# Reading a minibinder's interface with a glycosyltransferase

The surface this binder covers belongs to a glycosyltransferase from Bacillota and takes in strands of a sheet, with neighbouring helices and loops. The 67-residue minibinder meets it mainly with a helix and a strand. All structures and binding effects described here are computed, not measured.

Target sequence: MSSNNIKRVIHVVSDMHRGGAETMIMNIYRNIDRNKIQFDFICHYSNKIKRVENDLDYENEILNLGGRIFRTPSLGTSNPLVYINNIKNILKDNGPFVAIHIHTNKQGGFPLLGARLAGIKNRIIHSHTTEWNFKNKLYSSILKFLINTNSTKFCACGKEAAINAFW

Starting binder: MLKYDKKNGFYEINSPQDILELYLMILKDDDAGIIAIEYFEDGKFVITGFDKKGNLLYSGISKKLKQ

A model of the two together, with the target as the first chain:
């Protein structure tokens, strides 16, 4: 089969600076067959803080590997409805995507809803910590509801983290 | 090519294509509601799929991939 039938997986991240989660994503990205699968990224707010990064920013490596980077204002910079619509439009305009992976932890329900509205069938929420801390129980319930309603799969770093973080 | 090790009960991941094949297999399985990914410093990683009750459905283990 021709290699021009590349499947695309898109990741929603705060940014792609060096950190634990970002390094894990890049270790996977370096080791997949990029003639068959590619990674794209939605990053937040990094347009306004775009620094001249030497080795602390994975964005140049992403572009060199064939990935695309889309930018949108963060949830805090916009309101939830505008944010969800922005995510939806990015996904509809630049697809198809075989899956979307959300790496924004407890606020991940908002991009998950945008992905659902965009028709993305595989919507995976990641927890890069063992648990999420919430200061407001009502808000906690809303965030968990959004995540549990709009995710198709749950991903965590380790078996018990996956079970405990989401249920 | 993704190979199942019947003796030890896991999929062998020997190439980047094997990673993709197992990932897509888990995505297609609606019963596999949980994915666990563990990355080790030596470049080895494990991908595991469970149902929502915690029953193991898929297990894939890489050898060290060449860097």
């Amino acid at each position: 089969m021709s290699s021009n039938n590349i499947k695309r997986v898109i990741h929603v991240v705060s940014d792609m600076h060096r950190g634990g989660a970002e390094t894990m994503i890049m270790n996977i990205y370096r080791n997949i067959d990029r003639n068959k699968i590619q990674f794209d990224f939605i990053c937040h707010y990094s347009n306004k803080i775009k620094r001249v990064e030497n080795d602390l920013d994975y964005e140049n490596e992403i572009l060199n590997l064939g990935g695309r980077i889309f930018r949108t204002p963060s949830l805090g910079t916009s309101n939830p409805l505008v944010y969800i619509n922005n995510i939806k439009n990015i996904l509809k305009d630049n697809g198809p995507f075989v899956a979307i992976h959300i790496h924004t932890n407890k606020q991940g329900g908002f991009p998950l809803l945008g992905a659902r509205l965009a028709g993305i069938k595989n919507r995976i929420i990641h927890s890069h910590t063992t648990e999420w801390n919430f200061k407001n129980k009502l808000y906690s319930s809303i965030l968990k509801f959004l995540i549990n309603t709009n995710s198709t799969k749950f991903c965590a770093c380790g078996k018990e983290a996956a079970i405990n973080a989401f249920w | 090519m993704l190979k199942y090790d019947k003796k030890n009960g896991f999929y062998e991941i020997n190439s980047p294509q094997d990673i993709l094949e197992l990932y897509l297999m888990i995505l297609k399985d609606d019963d596999a509601g949980i994915i666990a990914i563990e990355y080790f410093e030596d470049g080895k990683f494990v991908i595991t799929g469970f149902d929502k009750k915690g029953n193991l459905l898929y297990s894939g283990i890489s050898k060290k991939l060449k860097q």

Each mutant is built on the baseline, the leading design at that point, and compared with it. Changes are always in the binder, and the target's residues are marked as such.

## 1. Leu20 to Glu and Asp29 to Glu

Leu20, in the helix, rests against target Ile37, while the loop residue Asp29 makes a backbone hydrogen bond with target Lys153. With both changed to Glu, would the complex be more or less stable?

Less stable, by prediction, with no reliable placement of the binder. A charge beside isoleucine is a plausible cause, though the changes are not separated.

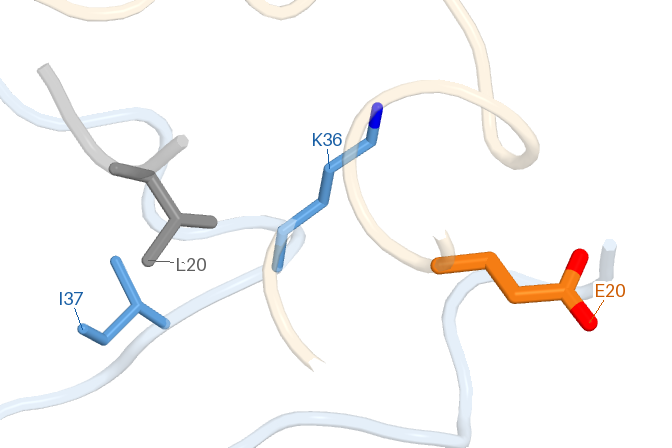
Leu20 to Glu near target Lys36 and Ile37, overlaid on the baseline pose, with the old side chain gray, the new one orange and target residues blue. The close-ups each come from a single predicted structure, whose polar contacts are dashed; the discussion ignores those that don't recur across predictions.

## 2. Leu24 to Ile and Leu27 to Ile

In the helix, Leu24 touches target Lys7, and Leu27 touches target Asn122 and Lys153. How does isoleucine at both positions alter recognition?

Predicted recognition worsens, and the pose becomes uncertain. Isoleucine keeps leucine's size but branches nearer the backbone, which may spoil the fit at either site.

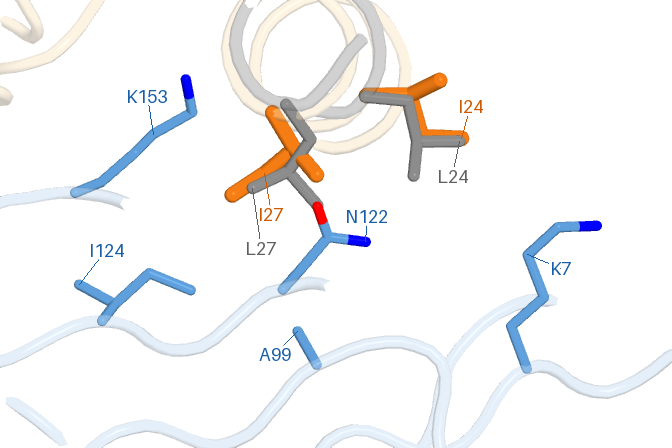
Leu24 to Ile and Leu27 to Ile, with target Lys7, Asn122, Ile124 and Lys153.

## 3. Tyr23 to Ser

Tyr23 reaches from the helix to target Val9, Ile37 and His101, hydrogen-bonding to the histidine. Does serine here help, hurt or make no difference?

It hurts in the prediction, leaving no dependable pose. Serine retains a hydroxyl but probably lacks the ring's reach and packing surface.

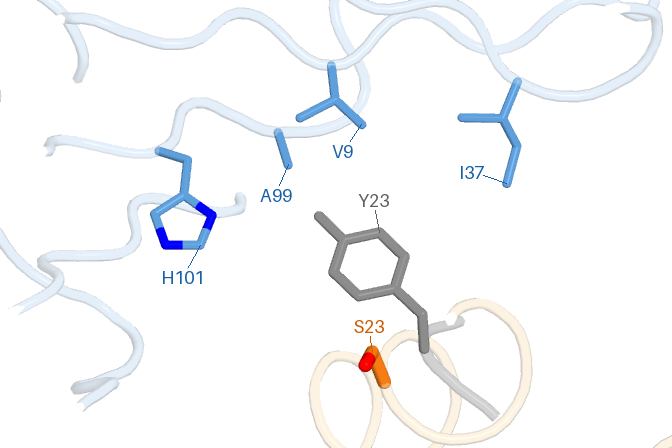
Tyr23 to Ser, with target Val9, Ile37 and His101.

## 4. Ile34 to Glu

Ile34, on the third strand, lies against target Trp167. Is binding weaker or stronger with Glu?

Weaker is the forecast, and the binder finds no settled position. A carboxylate is likely a poor substitute for hydrocarbon against tryptophan.

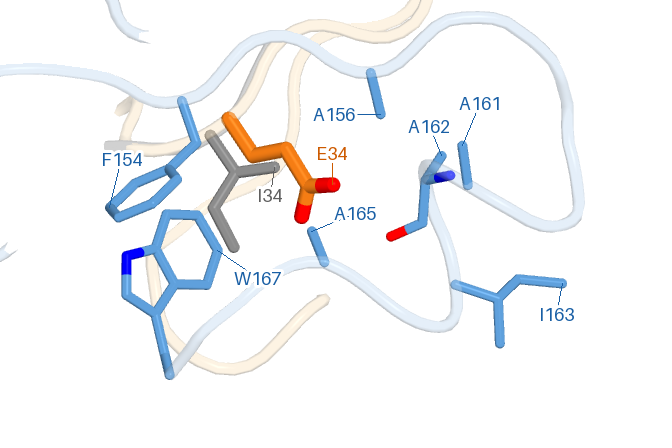
Ile34 to Glu, with target Phe154, Ala162 and Trp167.

## 5. Lys28 to Asp and Ala36 to Ser

Lys28, in the helix, has no lasting contact, while Ala36, on the third strand, touches target Gly158. With Asp28 and Ser36, does the binder gain or lose affinity?

It gains predicted affinity, and this mutant becomes the baseline. Ser36 hydrogen-bonds to the backbone of target Ala156 and Gly158, while Asp28 makes no consistent contact. Elsewhere, Leu27 reaches target Ile124 and bonds through backbone to target Lys153, and Tyr39 bonds to target Asn31, while Ile26 loses its bond and Ile35 its packing with that lysine. The small hydroxyl may help fasten the strand, but neither change is tested alone.

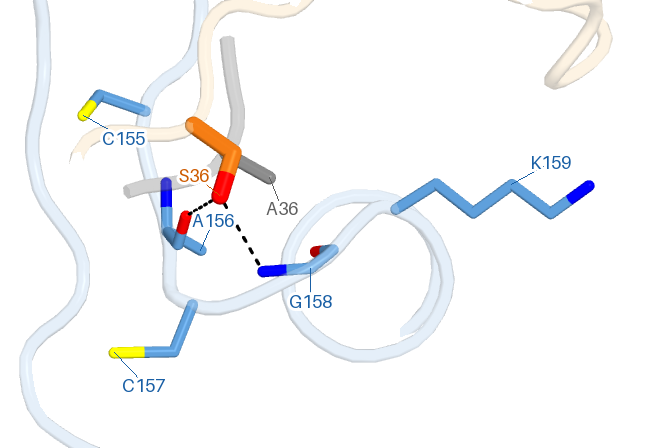
Ala36 to Ser, with target Ala156, Cys157 and Gly158.

## 6. Ile26 to Asp

Ile26, in the helix, now only grazes target Lys153. Does Asp give better affinity than the baseline has?

No, predicted affinity is far poorer, without a trustworthy pose. So light a contact does not explain this; the isoleucine may support the binder's own fold.

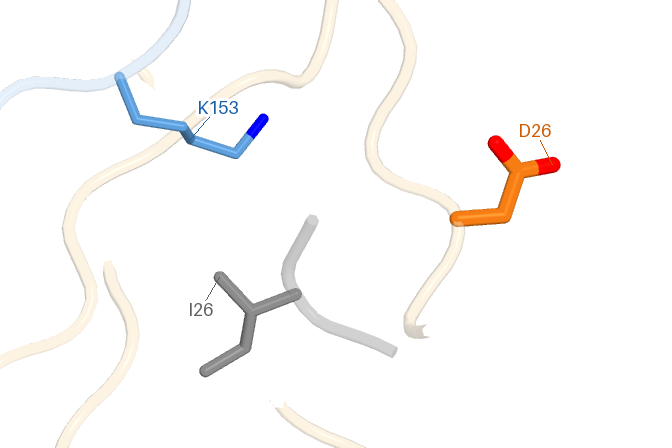
Ile26 to Asp beside target Lys153, overlaid on the baseline pose.

## 7. Tyr23 to Val

Tyr23 still leans on target His101 and hydrogen-bonds to it. Would valine make the complex more or less stable?

Much less stable in the model, which cannot place the binder reliably. Like serine, valine is presumably too short to stand in for the ring.

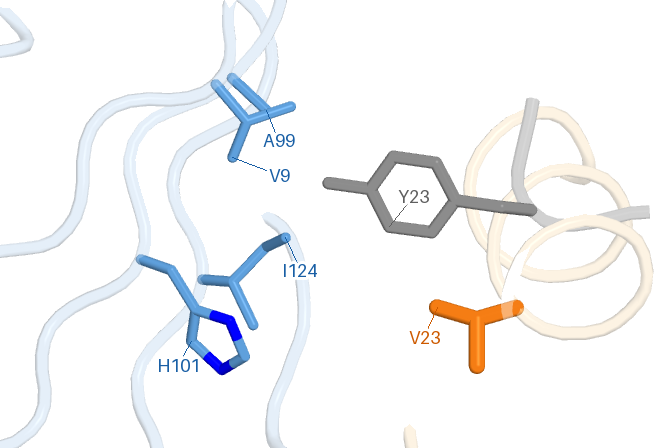
Tyr23 to Val, with target Val9, His101 and Ile124.

## 8. Leu27 to Glu and Ile34 to Val

Leu27 sits against target Asn122 and Ile124, with a backbone bond to target Lys153; Ile34 touches target Ala162 and Trp167. How do Glu27 and Val34 alter recognition?

Computed recognition worsens sharply, and no clear pose emerges. Charge beside target Ile124 may be costly, but the shorter Val34 could contribute too.

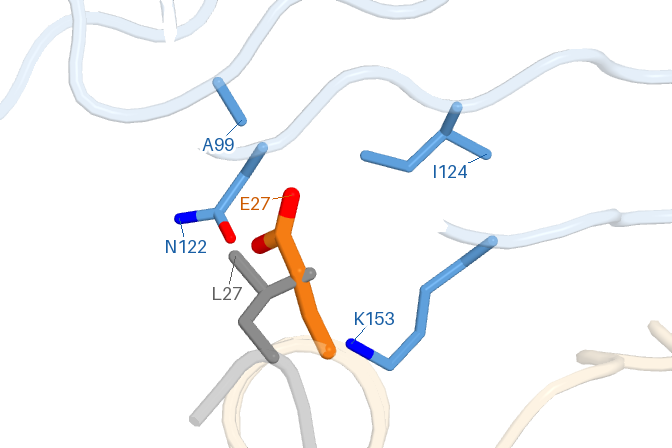
Leu27 to Glu, with target Asn122, Ile124 and Lys153.

## 9. Leu27 to Val

The baseline's Leu27 has those same partners, target Asn122, Ile124 and Lys153. Is valine helpful, harmful or neutral?

It helps greatly in the prediction, giving a new baseline. Val27 keeps those contacts. Along the helix, Gln17 now touches target Asp33 and bonds to its backbone, Pro16 shifts from target Ile32 and Asp33 toward target Asn31, and Leu20 leaves target Lys36. A nonpolar side chain smaller than leucine or isoleucine may let the helix seat better.

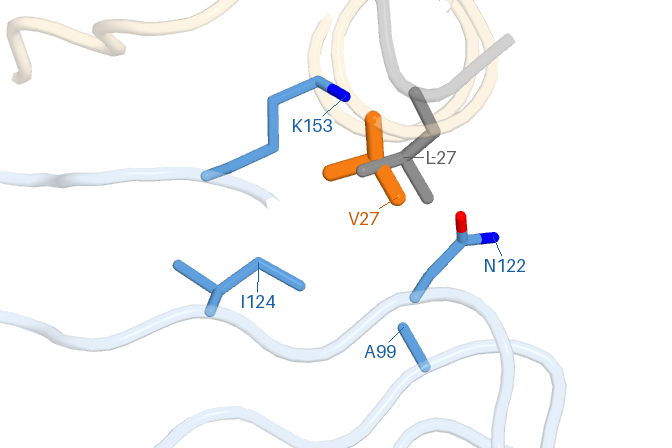
Leu27 to Val, with target Asn122, Ile124 and Lys153.

## 10. Phe50 to Gln and Gly54 to Ser

Phe50, on the fourth strand, rests on target Lys159, with which the loop residue Gly54 makes a backbone hydrogen bond. Weaker or stronger with Gln50 and Ser54?

Far weaker, as modelled. The binder adopts a different pose, and neither new residue holds a contact. Losing the ring against the lysine's hydrocarbon stem, or glycine's backbone freedom, could be responsible.

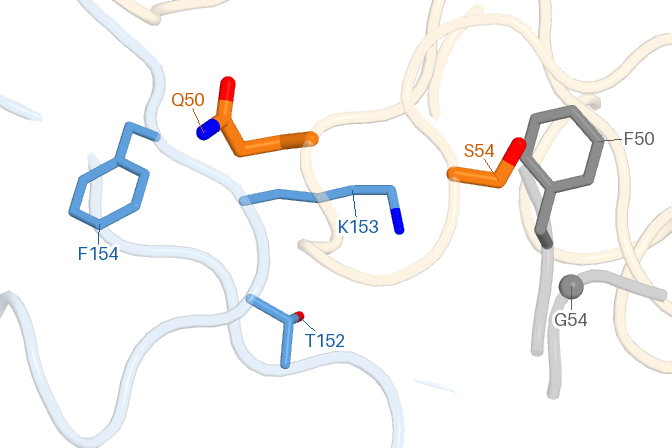
Phe50 to Gln and Gly54 to Ser, with target Thr152, Lys153 and Phe154 and the baseline binder overlaid on the mutant's pose.

## 11. Pro16 to His and Tyr23 to Thr

In the helix, Pro16 touches target Ile28 and Asn31, and Tyr23 bonds to target His101. With His16 and Thr23, is affinity gained or lost?

Neither: predicted affinity is about conserved, and the baseline stays. His16 keeps proline's partners, Thr23 has no regular contact, and Leu20 loses target Ile28. Given the other short residues tried at 23, one change may be offsetting the other.

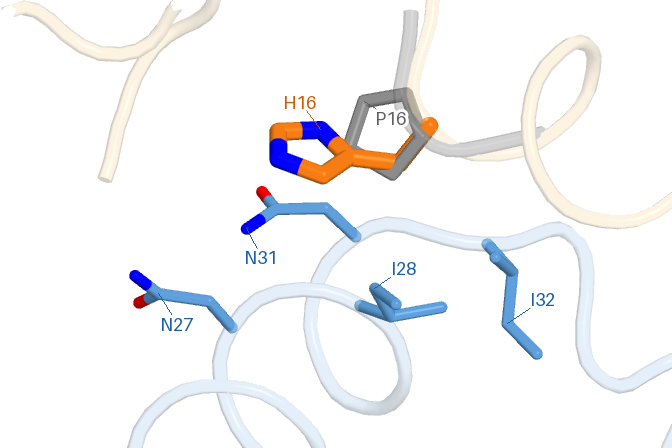
Pro16 to His, with target Asn27, Ile28, Asn31 and Ile32.

## 12. Pro16 to His

Here only Pro16, next to target Ile28 and Asn31, changes. Does histidine give better affinity than the baseline has?

Yes, predicted affinity is better, and His16 is carried forward. It keeps both contacts, while Phe45 gains target Met24 and Ile28. The ring may fit this target helix in a way that draws Phe45 closer. The comparison also suggests that Thr23 cancelled this benefit in the previous mutant.

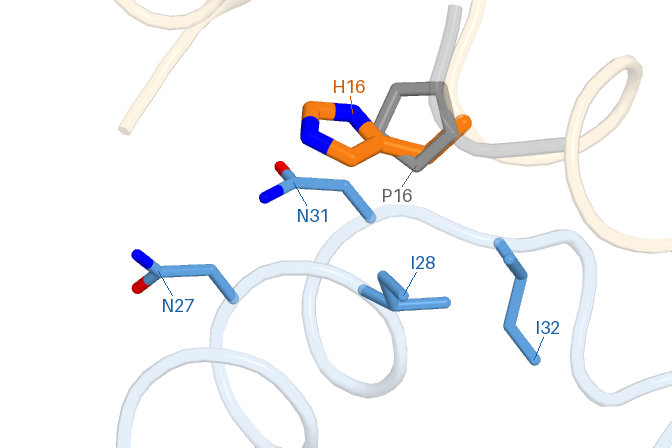
Pro16 to His alone, with target Asn27, Ile28, Asn31 and Ile32.

## 13. Asp30 to Glu and Gly33 to His

Asp30, in a loop, brushes target Lys121; Gly33, on the third strand, pairs backbone to backbone with target Phe154. Would Glu30 and His33 make the complex more or less stable?

About equally stable in the model, so neither is kept. Glu30 holds no contact. His33 preserves the pairing and touches target Phe154 and Trp167, and Ile34 gains target Ala162. Extra contacts evidently need not bring a net benefit.

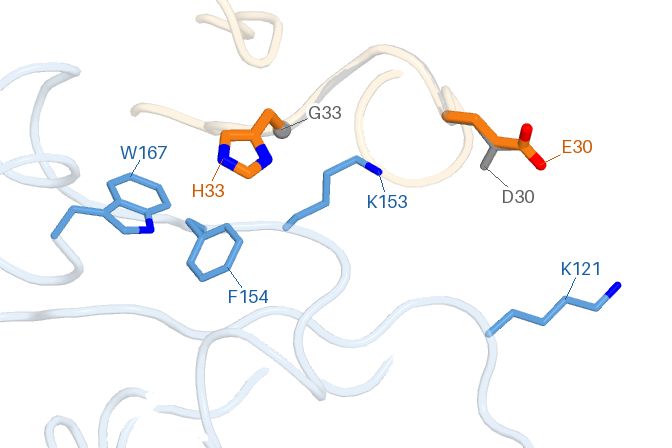
Asp30 to Glu and Gly33 to His, with target Lys121, Phe154 and Trp167.

## 14. Ile37 to Arg

The binder's Ile37, on the third strand, lies against target Cys155 and pairs with the backbone of target Ala156. How does arginine alter recognition?

Predicted recognition is far worse, with no credible pose. A long, charged side chain probably cannot fit this nonpolar spot without disturbing the strand pairing.

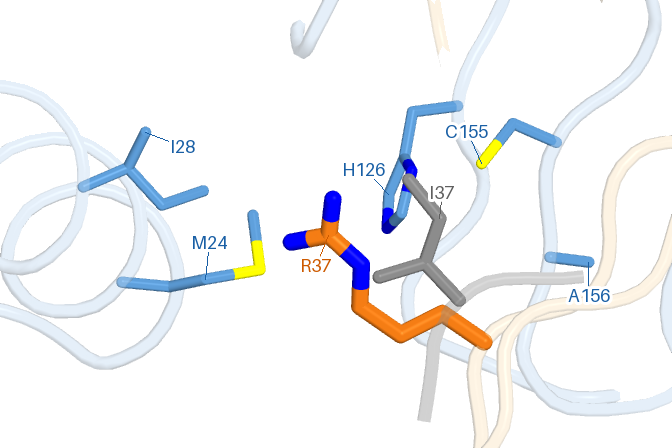
Ile37 to Arg, with target Met24, Ile28, Cys155 and Ala156.

## 15. His16 to Asn and Ile34 to Val

His16 touches target Ile28 and Asn31, and Ile34 touches target Trp167. Do Asn16 and Val34 help, hurt or change nothing?

They hurt predicted binding. Asn16 keeps those contacts and adds hydrogen bonds to the backbone of target Asn27 and Ile28. Val34, however, loses the tryptophan and only skims target Phe154, Lys159 and Ala162. Tyr39 and Phe45 lose target Met24, and Phe45 also loses target Ile28. Lost packing seems to outweigh the new bonds, though either change could be at fault.

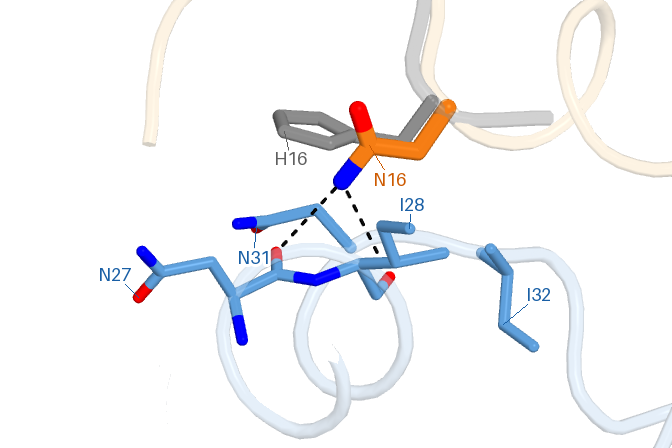
His16 to Asn, with target Asn27, Ile28, Asn31 and Ile32.

## 16. Gln67 to Asn

Gln67, the binder's last residue, lightly touches target Asn27 and Arg30. Weaker or stronger with asparagine?

Neither, by prediction, and the baseline stands. Asn67 settles against target Asn27, while Phe45 loses target Met24. A chain end can probably accommodate either amide.

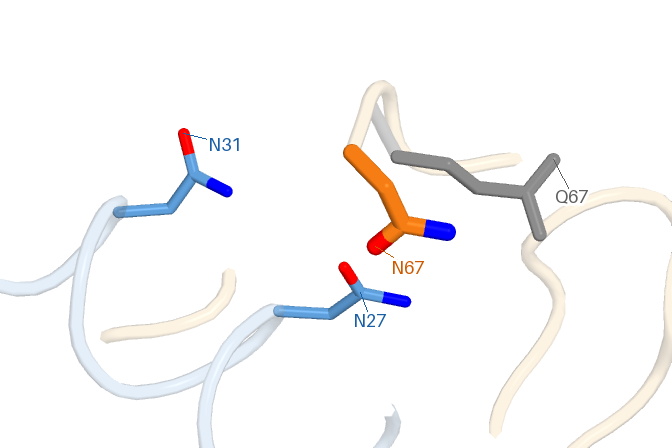
Gln67 to Asn, with target Asn27 and Asn31.

## 17. Val27 to Glu and Ile34 to Thr

Val27 nestles against target Asn122 and Ile124 and bonds through backbone to target Lys153; Ile34 meets target Trp167. Do Glu27 and Thr34 gain or lose affinity?

They lose much of the predicted affinity, and the pose is unresolved. Both put polar groups where hydrocarbon seems preferred, so the blame cannot be divided.

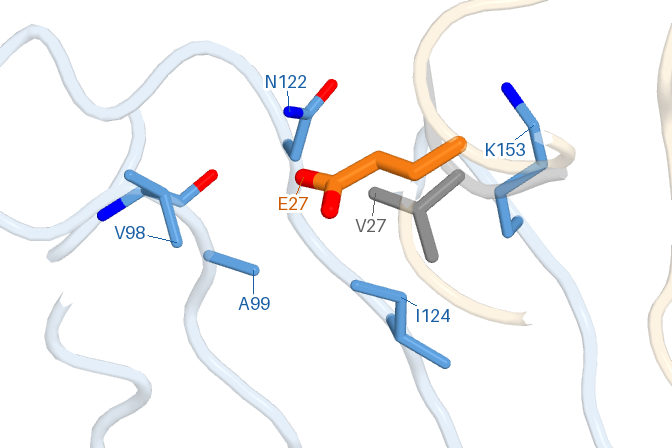
Val27 to Glu, overlaid on the baseline pose, with target Asn122, Ile124 and Lys153.

## 18. Gly33 to Lys

Gly33 pairs with the backbone of target Phe154. Does lysine give better affinity than the baseline has?

No, computed affinity is about equal, and glycine stays. Lys33 keeps the pairing and adds nothing. As with histidine, the backbone appears to do the work.

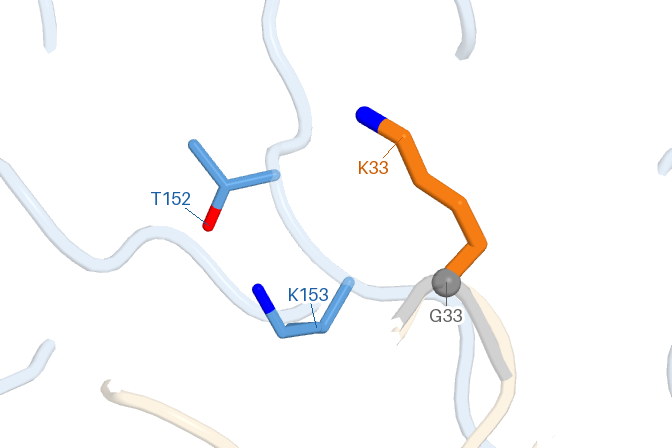
Gly33 to Lys, with target Thr152 and Lys153.

## 19. Leu24 to Met

Leu24, in the helix, is in faint contact with target Lys7, Val9, Ile37 and Val98. Would methionine make the complex more or less stable?

About equally stable, by prediction, so leucine remains. Met24 rests against target Val98, and this flexible nonpolar chain seems to fill leucine's role without improving on it.

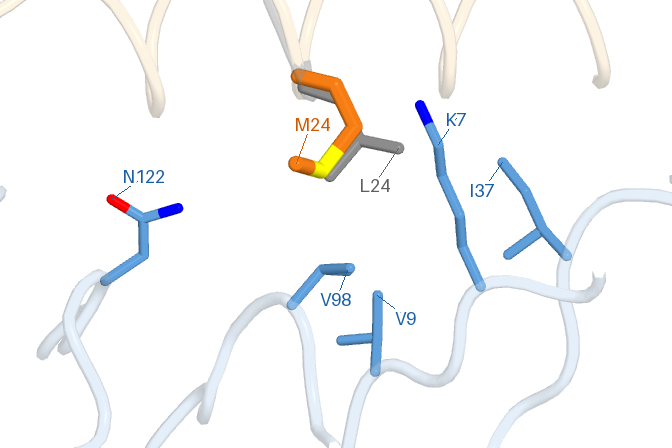
Leu24 to Met, with target Lys7, Val9, Ile37 and Val98.

## What this target wants from a binder

The best design is mutant 12, carrying Pro16 to His, Leu27 to Val, Lys28 to Asp and Ala36 to Ser. It is predicted to bind far better than the start, with a confidently modelled interface.

Final binder: MLKYDKKNGFYEINSHQDILELYLMIVDDDDAGIISIEYFEDGKFVITGFDKKGNLLYSGISKKLKQ

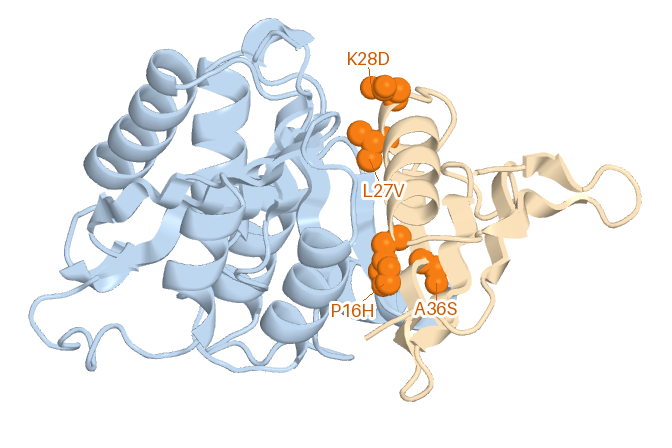
The final complex, with the target pale blue, the binder pale orange and side chains that differ from the start as orange spheres.

The predictions favor a strand, binder residues 33 to 37, paired with the backbone of target Phe154 and Ala156. It is best served by isoleucine at 34 against target Trp167, and at 37 against target Cys155. Ser36 bonds to the backbone of target Gly158 and Asp28 now bonds to target Asn122, though their benefit is seen only jointly.

On the helix, the predictions favor histidine at 16 beside target Ile28 and Asn31, tyrosine at 23 reaching target His101, and compact valine at 27 against target Asn122 and Ile124. Leu20 and Phe45 cover nonpolar surface around target Ile28, while Phe50 and Gly54 are best kept as a pair by target Lys159.

Position 33 tolerates larger side chains, 24 accepts methionine and 67 accepts asparagine. The predictions argue against shortening Tyr23 and against the charges tried at 26, 34 and 37. Glutamate at 20 or 27 also looks risky, although each is tested only alongside another change.